# Mutating a minibinder against a Streptomyces tail assembly chaperone

The target is a tail assembly chaperone from Streptomyces.

Target sequence: MAEALRDGRGGILGLVRLLSEYGEAVEADLRETYGVRLGDLFARDAGGRPLLTWRELSSYVRQLPARARTRLAMGETDGVWGLQEHLQALTIDELRVANWQRANEGVKQSKQTKPPAPLTRPGVGRGRDKNSPERIAKRKAALERAADRRRAIAAGEIT

Starting binder sequence: MSEEELEELFEEDDDELQQEFFKALRKLAEEFEEEEEKLREEFGDDDDDDDDDELEEAIEEIEEQIEERLDDIKEEMFEARYEAYLERLEELED

All structures and binding outcomes here are computed predictions of interface quality, untested by experiment.

## E63M, D71V and M77W

On the binder's second helix, E63 rests against target I12, D71 grazes target W54 and M77 meets target F42. What if they become methionine, valine and tryptophan?

Prediction: This candidate is far less likely to bind, by the model, so the starting design remains the incumbent. It cannot be placed reliably on the target, and no single mutation can be blamed.

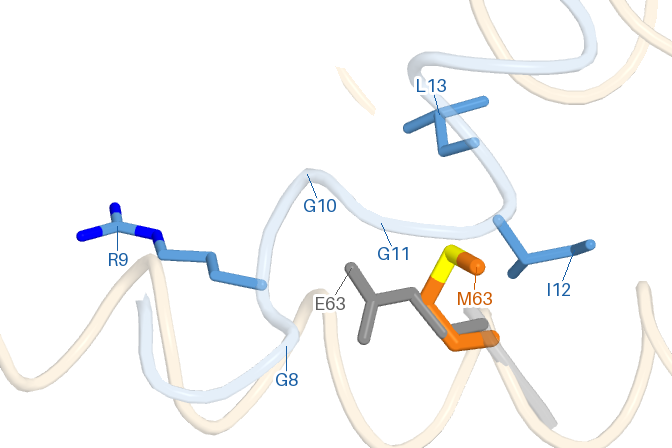
E63M overlaid on the earlier pose near target R9, I12 and L13, with the old side chain gray, the new one orange and target residues blue. Each close-up shows one of several predicted models, with close polar atoms joined by dashes; a bond that most other predictions lack is treated as absent in the text.

## L70Q

Binder L70, on the second helix, sits among target I12, V16 and W54. How does glutamine fare there?

Prediction: A large predicted loss, with no dependable binding pose. A polar amide probably gives up water in this hydrophobic patch without finding hydrogen-bond partners. L70 stays.

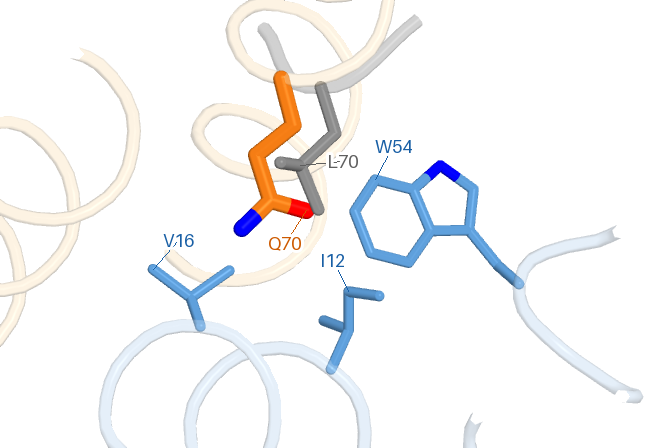
L70Q overlaid on the earlier pose, with target I12, V16 and W54.

## Q18L

Q18, on the binder's first helix, lightly brushes target E27, L38 and G39. What does leucine do?

Prediction: It is favored by the calculation and joins the incumbent. Binder L18 lies against target E27, L38 and F42, which suggests better hydrophobic burial. The binder also shifts, bringing its F22 against target E24 and its D15 near the like-charged target E27.

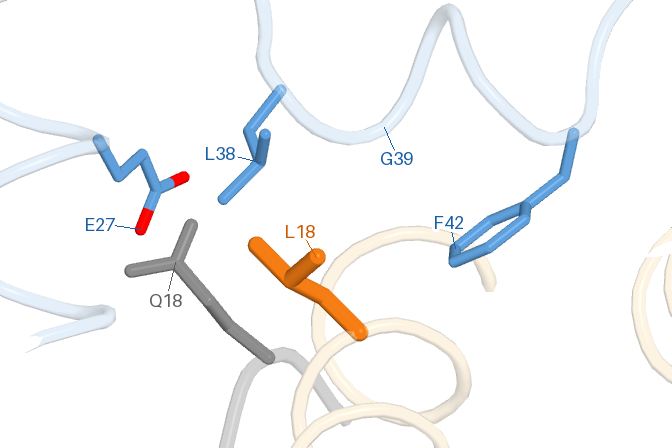
Q18L with target E27, L38, G39 and F42.

## L18I and E75L

Binder L18 contacts target E27, L38 and F42, while second-helix E75 forms a salt bridge with target R44. What follows from isoleucine at 18 and leucine at 75?

Prediction: Expected affinity is about unchanged, and the incumbent stays. In a shifted pose, binder I18 covers target L38, G39 and F42, while L75 has no lasting contact. The salt bridge seems dispensable, unless the mutations offset each other.

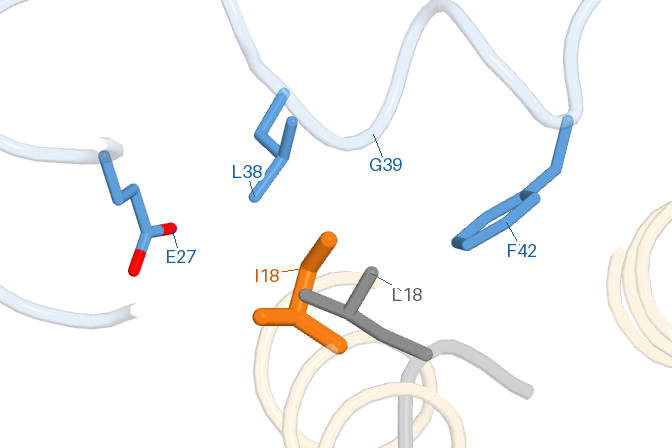
L18I with target E27, L38, G39 and F42.

## D14L and D15Q

On the binder's first helix, D14 has no regular partner and D15 lies near target E27. What if they become leucine and glutamine?

Prediction: The pair is expected to enhance affinity and is carried forward. Binder L14 still lacks a partner, and Q15 skims target E27 and R37. Relief of charge repulsion is a plausible reason, though neither mutation is tested alone.

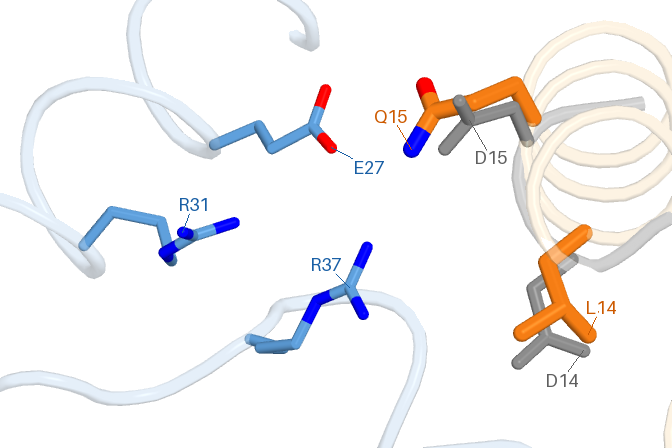
D15Q and D14L with target E27, R31 and R37.

## R26E, L70E and F78N

Binder R26 leans on target S20 and hydrogen-bonds to its backbone. L70 meets target I12, V16 and W54, and F78 covers target F42 and R44. How do two glutamates and an asparagine compare?

Prediction: They are strongly disfavored by the calculation, yield no reliable pose and are dropped. Burying a charge at 70 would fit the L70Q result, but the other mutations may contribute.

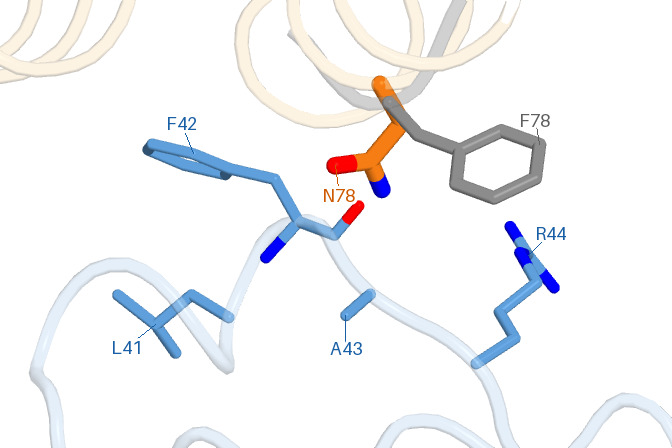
F78N overlaid on the earlier pose, with target L41, F42, A43 and R44.

## L18V, F78W and R81T

Binder L18 touches target E27, L38 and F42, and F78 touches target F42 and R44. Second-helix R81 lies along target F42 and A43 and hydrogen-bonds to the backbone of target G39. What happens with valine, tryptophan and threonine?

Prediction: The candidate is expected to reduce affinity sharply and is set aside. The pose moves, and although binder W78 keeps the same partners, V18 and T81 make only glancing contacts. The shorter side chains probably leave target F42 poorly covered, and the backbone hydrogen bond is gone.

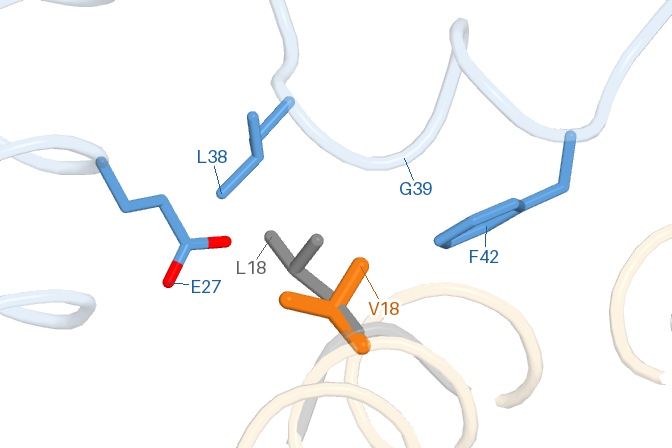
L18V with target E27, L38, G39 and F42, the old binder overlaid on the new pose.

## E56N, K74Q and M77L

On the binder's second helix, E56 has no persistent contact, K74 rests on target W54 and M77 on target F42. What comes of asparagine, glutamine and leucine?

Prediction: A predicted gain, and all three enter the incumbent. Binder Q74 hydrogen-bonds to target W54 and the L41 backbone and contacts target P50 and W54. L77 keeps target F42, and N56 stays free. Elsewhere, binder F21 reaches target L19 and binder L28 reaches target V16. Binder E63 gains a hydrogen bond to the target G10 backbone as R26 loses its own. The amide of Q74 may explain the gain, but its effect is not isolated.

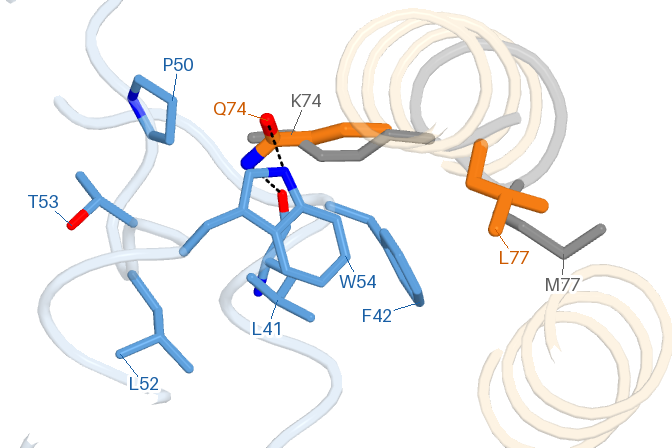
K74Q and M77L with target L41, F42, P50 and W54.

## L28E and F32L

On the binder's first helix, L28 contacts target V16 and F32 just reaches target L13. What if they become glutamate and leucine?

Prediction: Binding is much less likely, by the model, which finds no trustworthy placement. A carboxylate beside target V16 is probably costly, and losing the ring at 32 may add to that. The incumbent stands.

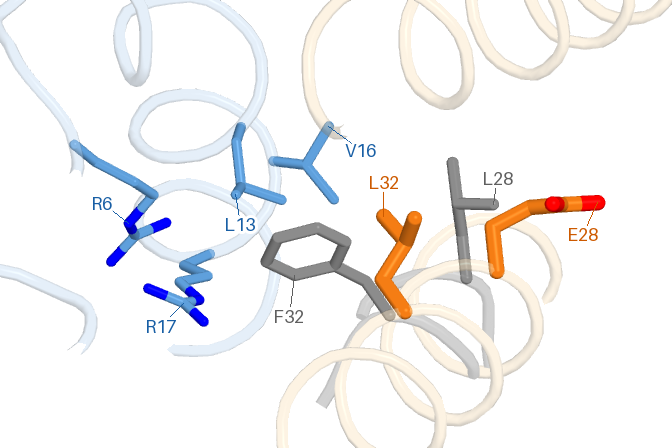
F32L and L28E overlaid on the earlier pose, with target L13, V16 and R17.

## F78E

Binder F78 lies across target F42, A43 and R44. How does glutamate fare in its place?

Prediction: The calculation finds little difference, so F78 is retained. E78 still contacts target F42 and adds a salt bridge to target R44, which may compensate for the lost ring. Binder Q15 gains a hydrogen bond to target E27, while E63 loses its bond to target G10.

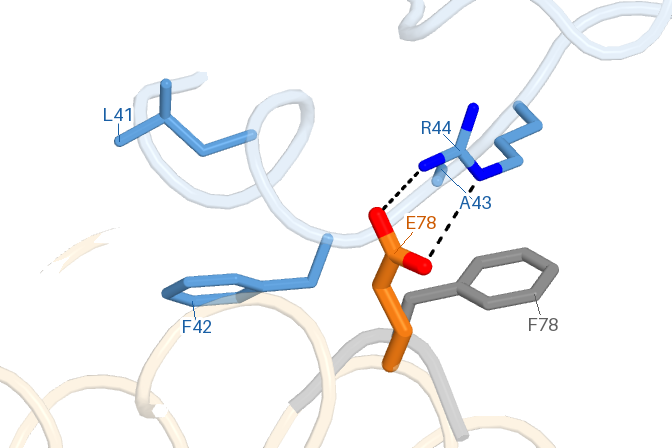
F78E with target L41, F42, A43 and R44.

## Q15R and R40M

On the binder's first helix, Q15 grazes target E27 and R37, and R40 now has no consistent partner. What do arginine at 15 and methionine at 40 change?

Prediction: Modelled binding is much the same, and neither is kept. The pose shifts, but neither new side chain settles against the target, suggesting that both positions are peripheral.

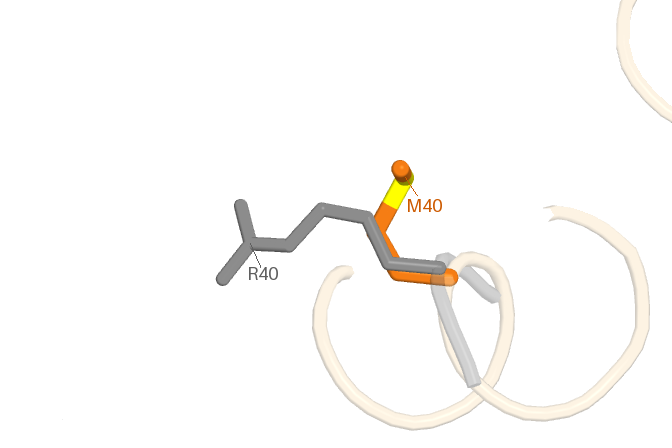
R40M, the old binder overlaid on the new pose, with no target residue near enough to draw.

## L18A and F21W

Binder L18 meets target E27 and L38. One turn along, F21 nestles among target L19, L41, F42 and W54. What if the first shrinks to alanine and the second grows to tryptophan?

Prediction: A large predicted loss leaves the pose uncertain and the incumbent in place. Alanine probably gives up useful packing, and tryptophan may crowd the pocket, but the effects cannot be separated.

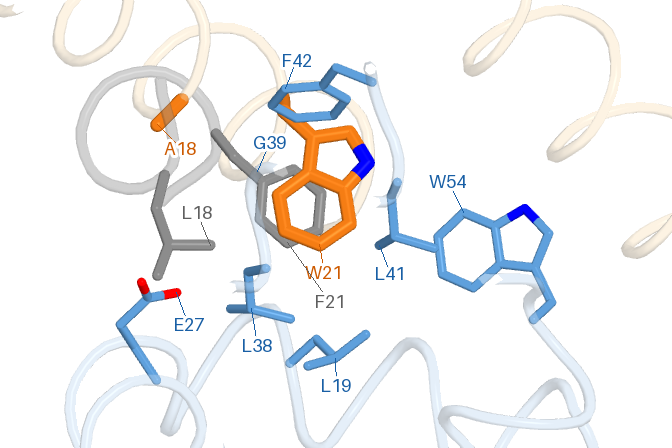
F21W and L18A with target L19, E27, L38, L41, F42 and W54.

## L25M and E63V

Binder L25, on the first helix, contacts target V16, L19 and S20. E63 touches target I12 and hydrogen-bonds to the target G10 backbone. How do methionine and valine compare?

Prediction: This candidate is more likely to bind, by the model, and becomes the incumbent. Binder M25 keeps the same partners and V63 stays against target I12. The G10 hydrogen bond disappears, as does one from binder Q19 to target E24. The contacts do not explain the gain, though removing a charge beside target I12 could help.

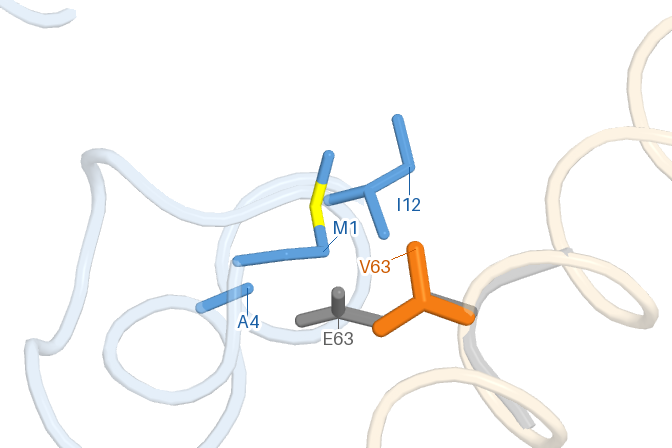
E63V with target M1, A4 and I12, the old binder overlaid on the new pose.

## I59F, E60D and F78Y

On the binder's second helix, I59 touches target A2 and L5, E60 lacks a stable contact, and F78 covers target F42, A43 and R44. What follows from phenylalanine, aspartate and tyrosine?

Prediction: There is no clear predicted change, so the incumbent holds. Binder F59 meets target R9, which D60 brushes, and Y78 keeps target F42 and R44. Binder V63 trades target I12 for R9, and Q74 picks up target P50. These exchanges appear to balance out.

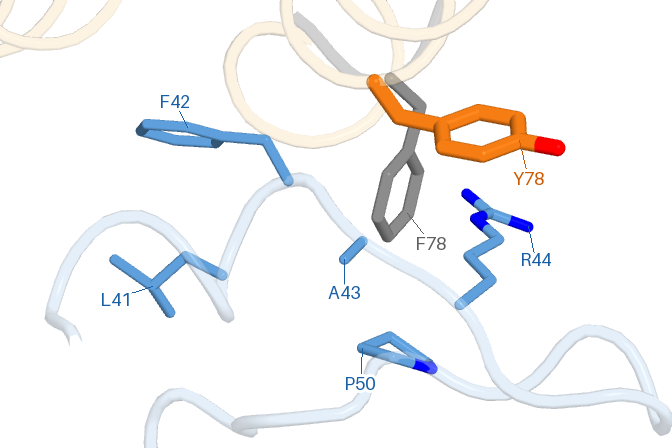
F78Y with target F42, A43, R44 and P50.

## L39I and I59F

Binder L39, on the first helix, makes no sustained contact, while I59 touches target A2 and L5. What if they become isoleucine and phenylalanine?

Prediction: The candidate is about as likely to bind, by the model, and is not adopted. Neither new residue holds a target contact, so the packing at 59 probably matters little.

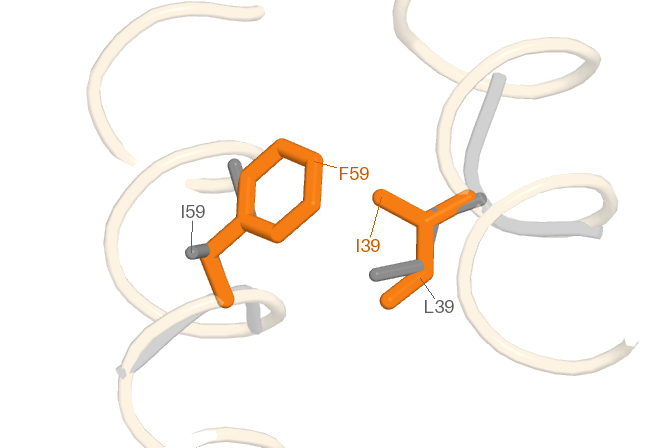
I59F and L39I, the old binder overlaid on the new pose, with no target residue near enough to draw.

## E33N and I66V

The binder's first-helix E33 skims target R17, and its second-helix I66 rests against target I12 and L13. What do asparagine and valine bring?

Prediction: The pair is favored by the calculation and kept. Binder N33 hydrogen-bonds to target R17, while V66 retains only target L13. As the pose shifts, binder F32 gains target V16, and V63 moves from target I12 to R9. The new hydrogen bond, the reseated helices or both may be responsible.

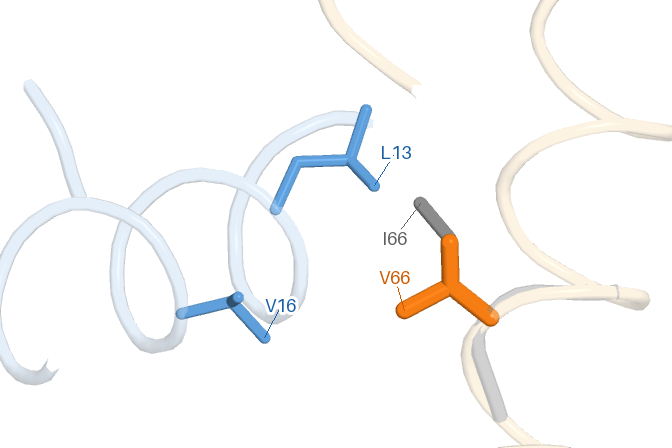
I66V with target L13 and V16, the old binder overlaid on the new pose.

## The resulting design

The best design overall carries D14L, D15Q, Q18L, L25M, E33N, E56N, E63V, I66V, K74Q and M77L. Its interface is modelled with confidence, and it is predicted to be far more likely to bind than the starting design.

Final binder sequence: MSEEELEELFEEDLQELLQEFFKAMRKLAEEFNEEEEKLREEFGDDDDDDDDDELNEAIEEIVEQVEERLDDIQEELFEARYEAYLERLEELED

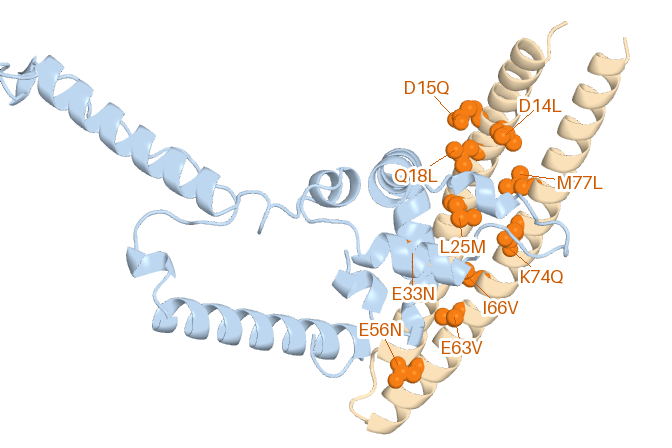
The whole final complex, with the target pale blue, the binder pale orange and side chains that differ from the start as orange spheres.

## What does this target want from a binder?

The predictions favor two helices presenting a hydrophobic face to target I12, L13, V16, L19, L38, L41, F42 and W54. Binder L18, F21, F22, M25, L28 and F32 supply one side, and V63, V66, L70, L77 and F78 the other. Single mutations give the clearest evidence, favoring leucine over glutamine at both 18 and 70. Isoleucine also appears acceptable at 18.

Around this core, the favored design uses polar side chains with specific partners. Binder Q74 bonds to target W54 and the L41 backbone, binder R81 to the target G39 backbone, and binder N33 and E36 to target R17. A non-acidic residue at 15 seems preferable near target E27. Position 78 tolerates glutamate, and positions 39, 40, 59 and 75 look permissive.

The predictions argue against polar or charged residues at 70. Less certainly, because these mutations come in combinations, they also disfavor an acid at 28, small side chains at 18 or 81, and tryptophan at 21 or 77.